Nanobody against a Hyphomicrobiales DNA-binding protein: a round-by-round look at the interface

The target here is a DNA-binding protein from Hyphomicrobiales, possibly just one domain of it. The binder is a nanobody. Every structure and every binding outcome below was computed, not measured.

Target: MQTIADIFDAFGGSSAVARVLGVGASTASEMKRRGNIPPKYWMGIVEGAKRLDLPGVTYEALAKIHAGAVGGAPGAVSDQAPEASEAAQ

Starting nanobody: QVQLVESGGGLVQPGGSLRLSCAASGSIFIFNAMGWYRQAPGEQRESVASMFRKGTTNYADSVKGRFTISRDNAKNTVALQMNSLKPEDTAVYYCHALDREGLSSTKYWGQGTQVTVSS

Here is the predicted structure of the unmutated complex.
Amino acid sequence: MQTIADIFDAFGGSSAVARVLGVGASTASEMKRRGNIPPKYWMGIVEGAKRLDLPGVTYEALAKIHAGAVGGAPGAVSDQAPEASEAAQ
Amino acid sequence: QVQLVESGGGLVQPGGSLRLSCAASGSIFIFNAMGWYRQAPGEQRESVASMFRKGTTNYADSVKGRFTISRDNAKNTVALQMNSLKPEDTAVYYCHALDREGLSSTKYWGQGTQVTVSS
């Protein structure tokens, strides 16, 4: 998990995240568009991922993604296989 | 109904490579996730690598940079390229698929393939 879009892919899209968090569809879409999940939703994300058995959706992943966003880092490429990322969303 | 079939396990020396493959049959939809778990003797089953529908990957920290997951959603197949293998990678490797319906999910497991890394 490297971006907020990656978290959304794990859940199956913005509508799925909205249902998991109990928020409006526009609220979830805006999180994805901004690349930011406010910390008040992190517990709902992690607990939802545990219930759905989604690997890699953890407090550590959320913290690393948000810490990494400060630098505006360019996309990295793994030397083994193409990295598939929805970061532009 | 849904059947996951693994292949590619075996015995290899430390530093060697193996490629695991898994094919899903009996499914009419693209899984939300496909990937690999492993279980060593006396340990709990752990996630090794996963790929979600749009290509998002997740790796266990112990395999990052050495293992590469790839997936063909059209064929419901997943592969794991395992490089620079270590004795600690010795385990039964299970193909895993996850299908999500509403607020719940259905898990599918292969029968497992043994990977042994030993001199």

Numbering runs straight along each chain as shown, so it won't match the usual antibody schemes.

In the starting model, the nanobody sits on two neighboring parts of the target: a helix ending around D6 to G12, and the stretch from L52 to G56. CDR2 does much of the work. F52 rests against M1, D9, A10 and P55, K54 and T56 both engage D9, and T56 also reaches D6. From CDR1, the N32 side chain H-bonds to the backbone of A10. In CDR3, R100 meets F11, L103 sits against R19 and V20, S105 H-bonds to the backbone of L52, and K107 forms a salt bridge with D53. Each round made one swap on the running best, which at first is this design.

1. The first swap was F52L, in CDR2. The original phenylalanine lay against M1, D9, A10 and P55 of the target. Here's my read on F52L: probably a large loss in affinity. The model didn't settle on a believable placement for L52, so there are no new contacts to compare. My inference is that leucine, lacking an aromatic ring, doesn't replace the broad contact phenylalanine made. The starting design stayed the running best.

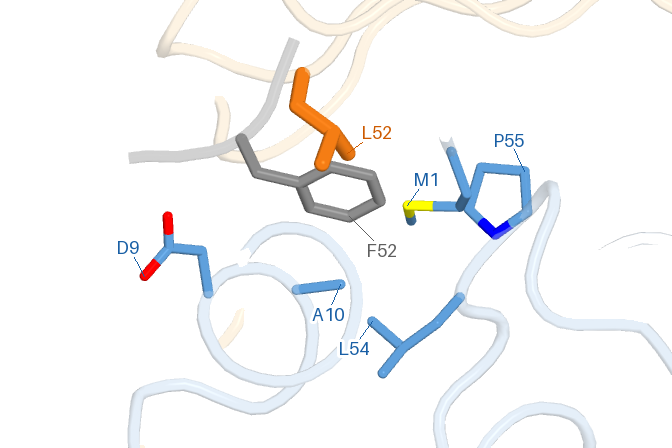
Close-up of F52L, with the old side chain in gray, the new one in orange, and target residues M1, D9, A10, L54 and P55 in blue. Only one of the repeated predictions is pictured each time, with dashes for its possible hydrogen bonds; only those that persist from model to model count as bonds in the text.

2. Next came N32Y, in CDR1. The N32 side chain H-bonded to the backbone of the target's A10. The N32Y mutation is predicted to compromise affinity for the target. That's despite a busier local picture: Y32 H-bonded to the backbone of D9, A10 and G12, and touched A10 and L54. Meanwhile, the binder's F52 lost its contact with D9, and K54 lost its backbone H-bond to D9, though it also moved out of the way of the target's like-charged K32. Tyrosine is much larger than asparagine, so it may have disturbed CDR2 next door. The running best was unchanged.

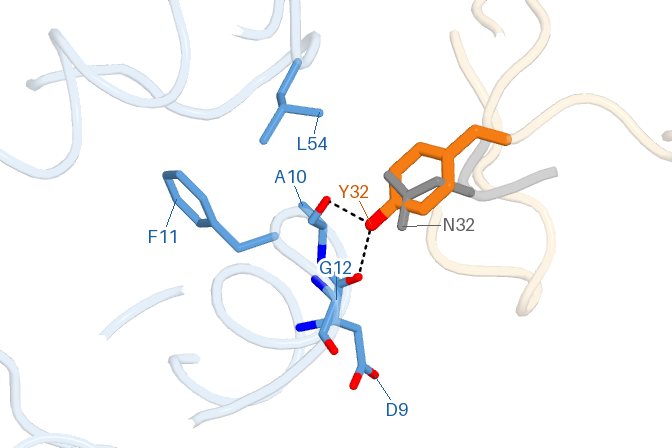
Close-up of N32Y with target residues D9, A10, F11, G12 and L54.

3. Round 3 was N58R, in CDR2. N58 made only slight contact with M1, P55 and G56 on the target. In this model, N58R appears to leave the binder much worse at binding the target. No trustworthy position emerged for R58, so the contacts can't say why. One plausible reason is that a long, charged side chain is a poor match for nonpolar neighbors like M1 and P55. The starting design was kept.

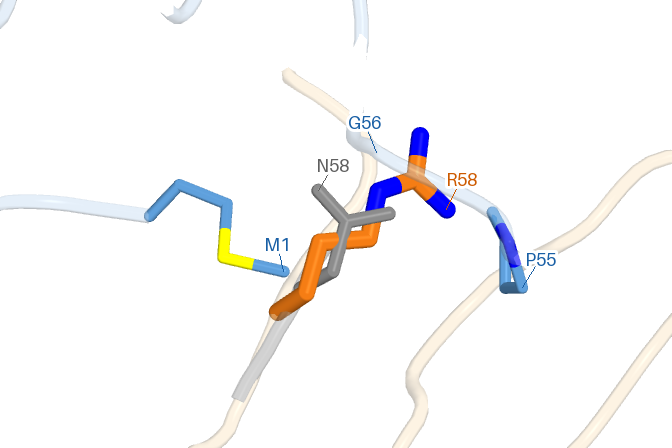
Close-up of N58R with target residues M1, P55 and G56.

4. G55I followed, also in CDR2. G55 has no side chain to speak of and only grazed the target's D9. Computationally, the binder carrying G55I bound very unfavorably compared with the running best. Again, the model gave no dependable placement for the new residue. Isoleucine is far bulkier than glycine, so crowding in a tight spot is a reasonable guess. The running best didn't change.

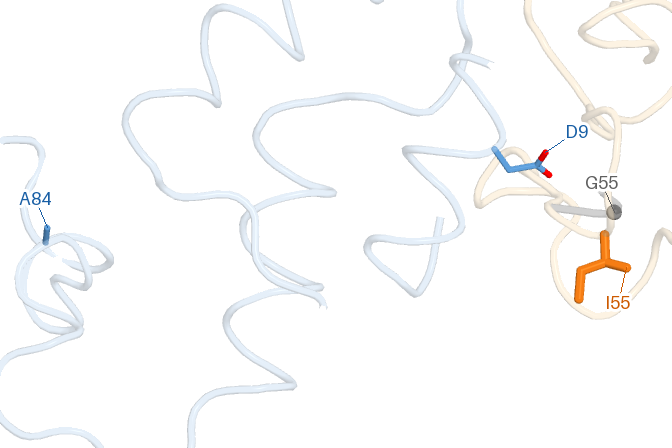
Close-up of G55I with target residues D9 and A84.

5. Round 5 moved to CDR3 with K107Y. K107 sat against the target's D53 and formed a salt bridge with it. The binder with K107Y should, by prediction, bind the target less avidly than the running best. Y107's side chain H-bonded to the backbone of L52 instead, and over in CDR1, N32 lost its H-bond to the backbone of A10. The likely cost is the lost pairing of opposite charges, though the change at N32 may have contributed. The swap was dropped.

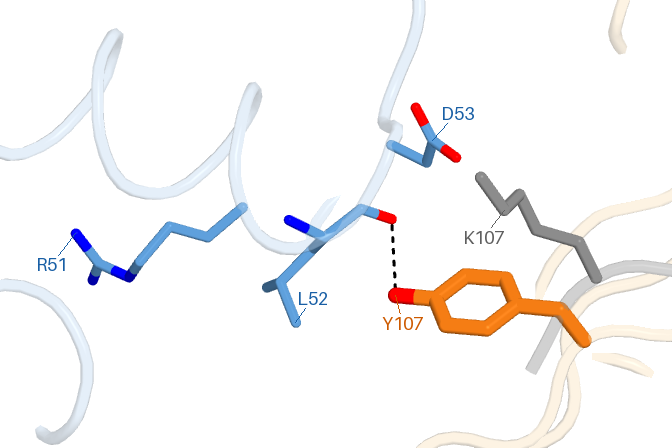
Close-up of K107Y with target residues R51, L52 and D53.

6. L98F was another CDR3 swap. L98 lightly brushed L52, D53 and L54 of the target. Here's my read on L98F: probably a loss in affinity. F98 actually made a fuller contact with L54, so the listed contacts don't explain the result. The extra size may carry a cost that they don't show. The starting design remained the running best.

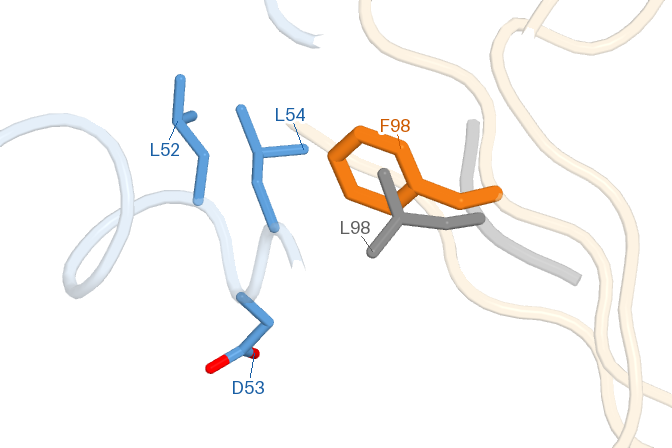
Close-up of L98F with target residues L52, D53 and L54.

7. T56N went back to CDR2. T56 was one of the busiest residues in the interface: it touched M1, D6 and D9, its side chain H-bonded to D6 and D9, and its backbone H-bonded to D9 as well. The T56N mutation is predicted to compromise affinity for the target severely. N56 had no reliable modelled position. Asparagine is polar too, so polarity alone doesn't seem to be enough here; the difference in size and shape may matter. The running best stood.

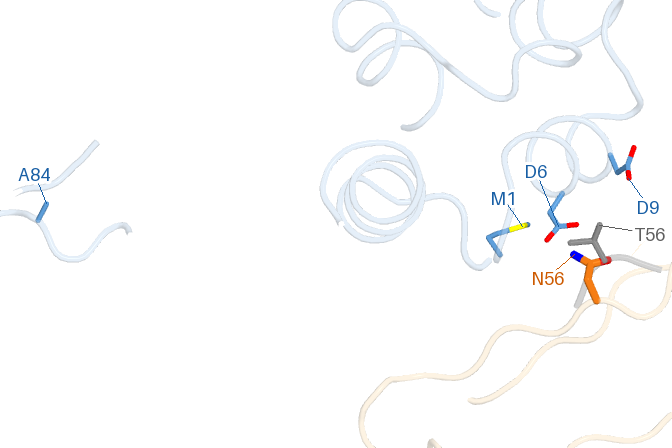
Close-up of T56N with target residues M1, D6, D9 and A84.

8. In round 8, R100Y changed CDR3. R100 lay against the target's F11, and its side chain H-bonded to the F11 backbone. In this model, R100Y appears to leave the binder no better or worse at binding the target. Y100 kept the contact with F11 but not the H-bond, and N32 lost its H-bond to the backbone of A10. Contact between two aromatic residues may have made up for those losses, but that's only an inference. With no clear gain, the swap wasn't carried forward.

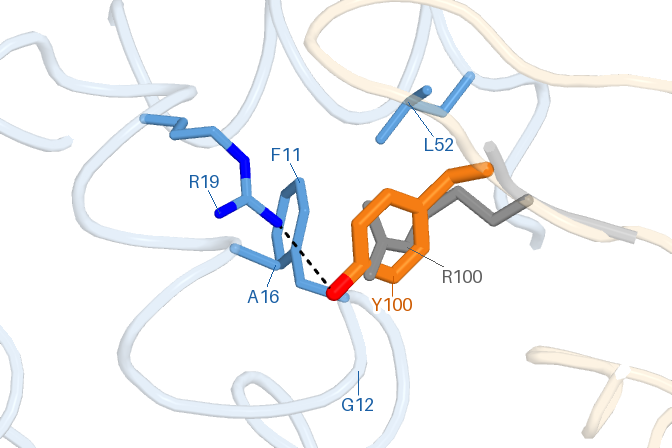
Close-up of R100Y with target residues F11, G12, A16, R19 and L52.

9. N58Y returned to a CDR2 position already tried. As before, N58 only lightly met M1, P55 and G56. Computationally, the binder carrying N58Y bound favorably compared with the running best. Y58 rested firmly against P55 and G56, where asparagine had done little. An aromatic ring against a proline is a sensible match, and it avoids the charge that arginine brought. N58Y became part of the running best.

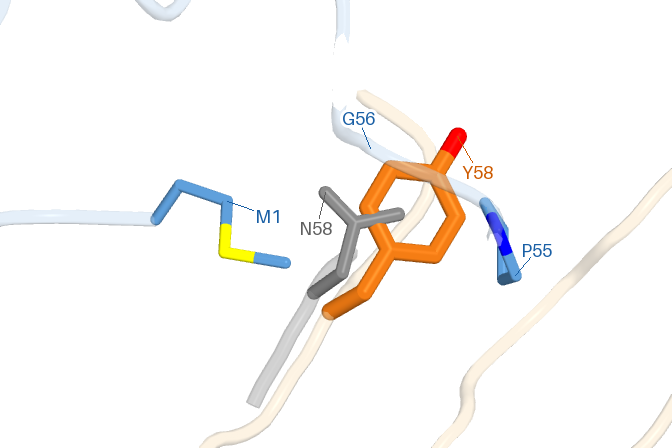
Close-up of N58Y with target residues M1, P55 and G56.

10. With Y58 in place, F52V was tried. F52 still touched M1, D9, A10 and P55. The binder with F52V should, by prediction, bind the target far less avidly than the running best. The model offered no convincing placement for V52. Valine is smaller than phenylalanine and not aromatic, so the simplest inference is lost contact surface, in line with F52L. The N58Y design was kept.

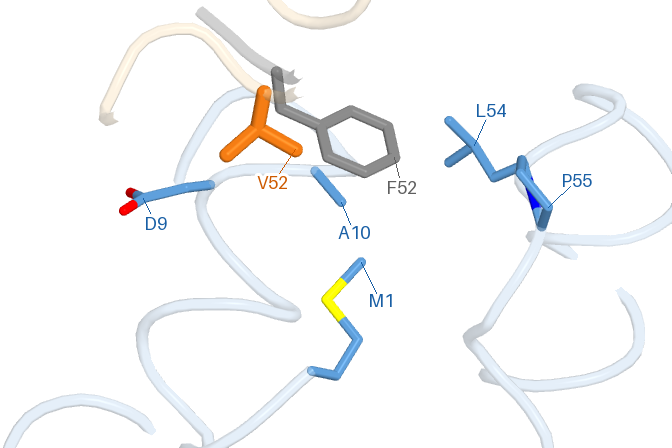
Close-up of F52V with target residues M1, D9, A10, L54 and P55.

11. R100L came back to CDR3. R100 touched F11 and its side chain H-bonded to the F11 backbone. Here's my read on R100L: probably a gain in affinity. L100 gave up that H-bond but touched both F11 and L52. A nonpolar side chain plausibly suits those two nonpolar neighbors better than a charged one; tyrosine, tried earlier on the starting design, had met only F11. R100L joined N58Y in the running best.

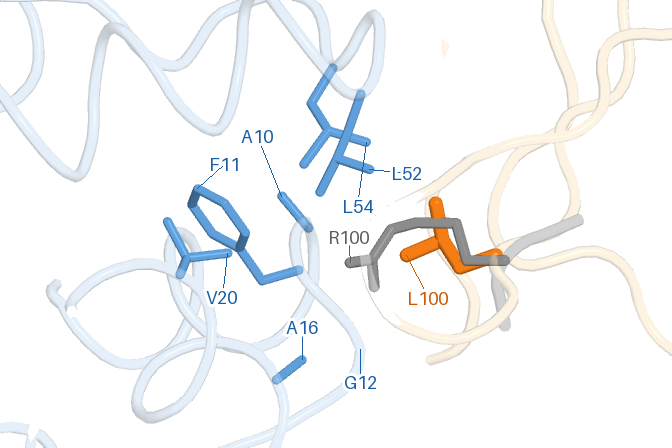
Close-up of R100L with target residues A10, F11, G12, A16, V20, L52 and L54.

12. F52L was then repeated on this improved background. F52 had the same partners: M1, D9, A10 and P55. The F52L mutation is again predicted to compromise affinity for the target by a wide margin. As in round 1, L52 couldn't be placed with any assurance. The new residues at 58 and 100 evidently didn't make leucine tolerable, which fits a need for an aromatic ring at 52. The running best was unchanged.

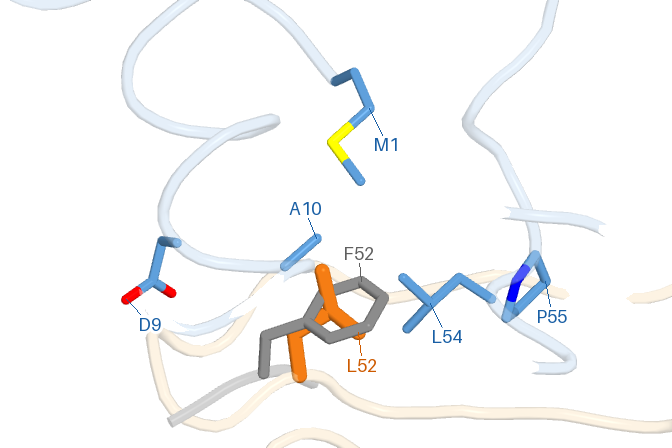
Close-up of F52L on the newer background, with target residues M1, D9, A10, L54 and P55.

13. T56D tested the CDR2 threonine again. T56 still touched M1, D6 and D9, with side-chain H-bonds to both aspartates and a backbone H-bond to D9. In this model, T56D appears to leave the binder much worse at binding the target. D56 ended up close to the target's D6, with like charges facing each other. L98 gained contact with L54, but F52 lost D9, L103 lost V20, and S105 lost its H-bond to the backbone of L52. Charge repulsion is the likely culprit, though uncharged asparagine also did badly here. The swap was dropped.

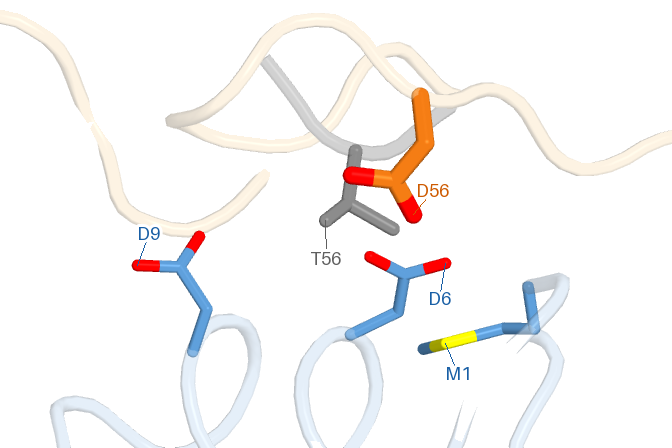
Close-up of T56D with target residues M1, D6 and D9.

14. F52Y was the next change at 52. F52 touched M1, D9, A10 and P55. Computationally, the binder carrying F52Y bound favorably compared with the running best. Y52 touched M1, D9, A10 and L54, and its side chain H-bonded to the backbone of P55. The framework residue S47 also picked up contact with P55. Tyrosine keeps the aromatic ring and adds a polar hydroxyl, which probably accounts for the gain. F52Y was carried forward with N58Y and R100L.

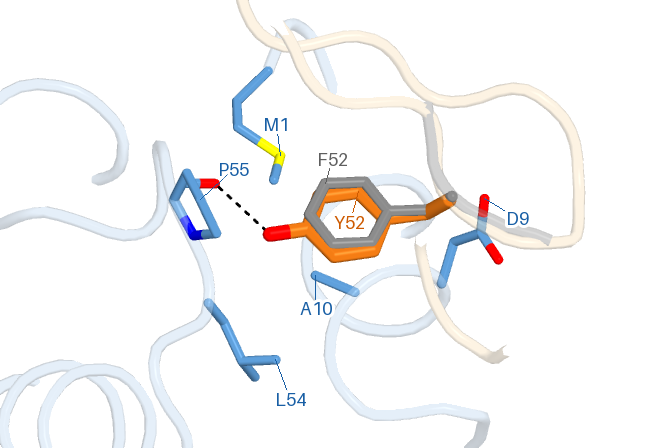
Close-up of F52Y with target residues M1, D9, A10, L54 and P55.

15. N32H returned to CDR1. N32's side chain H-bonded to the backbone of A10. The binder with N32H should, by prediction, bind the target far less avidly than the running best. H32 kept that same H-bond. Elsewhere, S50 touched P55, T57 formed a backbone-to-backbone H-bond with M1, and D61 formed a salt bridge with the target's K64. Against that, S47 lost P55, and Y52 lost both D9 and L54. Histidine's larger ring may have upset Y52's placement. The running best stayed put.

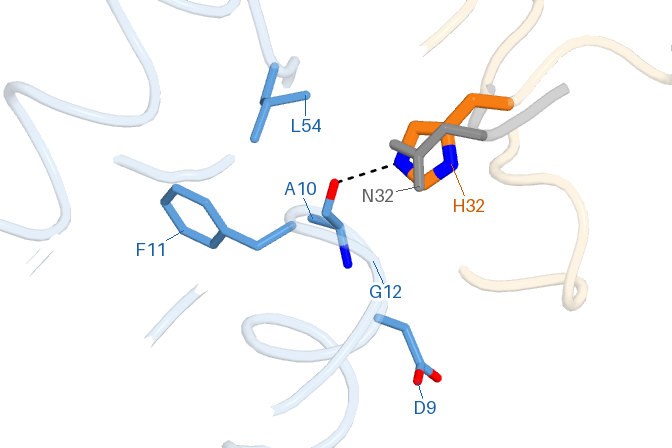
Close-up of N32H with target residues D9, A10, F11, G12 and L54.

16. Y58F altered the residue brought in at round 9. Y58 rested against P55 and G56. Here's my read on Y58F: probably no real difference. F58 touched the same two residues. Since the two side chains differ only by a hydroxyl, the ring probably does most of the work. Y58 was kept.

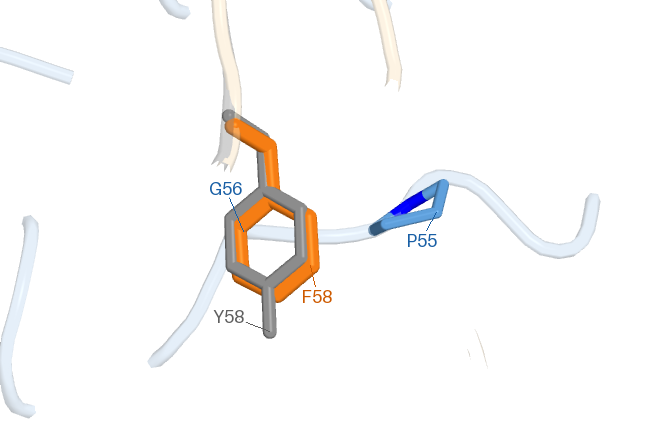
Close-up of Y58F with target residues P55 and G56.

The overall best is therefore the starting design plus N58Y, R100L and F52Y, predicted to bind far better than the start.

Final nanobody: QVQLVESGGGLVQPGGSLRLSCAASGSIFIFNAMGWYRQAPGEQRESVASMYRKGTTYYADSVKGRFTISRDNAKNTVALQMNSLKPEDTAVYYCHALDLEGLSSTKYWGQGTQVTVSS

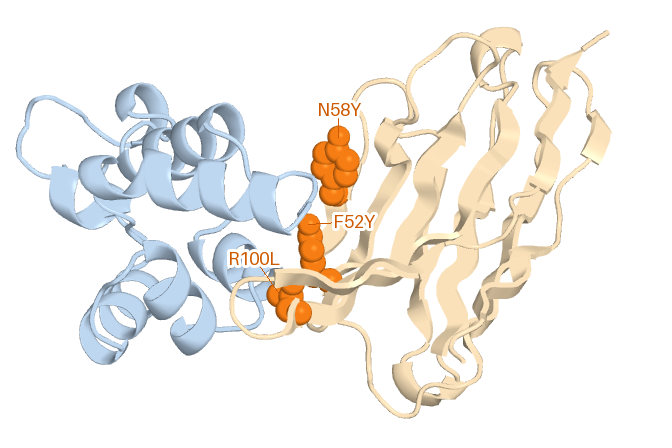
The whole final complex, with the target in pale blue, the binder in pale orange, and the side chains that differ from the start as orange spheres.

So what does this target want from a binder? At 52, the predictions favor an aromatic side chain, and tyrosine over phenylalanine; leucine and valine both did very badly. At 58, they favor an aromatic ring against P55 and G56, with or without a hydroxyl, and disfavor arginine. At 100, leucine looks best beside F11 and L52, while arginine and tyrosine came out about even with each other on the starting design.

Other positions look better left alone. T56 meets D6 and D9, and neither asparagine nor aspartate could stand in for it, so avoid adding negative charge there. Keep N32 small and polar: tyrosine and histidine were both worse, even though each could H-bond to the backbone of A10. Keep G55 free of bulk, at least of isoleucine's kind. A positive charge at 107 suits D53, although the one replacement tried also disturbed N32. At 98, leucine was favored over phenylalanine for reasons the contacts don't reveal. K54, L103 and S105 also contribute contacts in the final model, but no swaps were tried there, so their preferences remain open.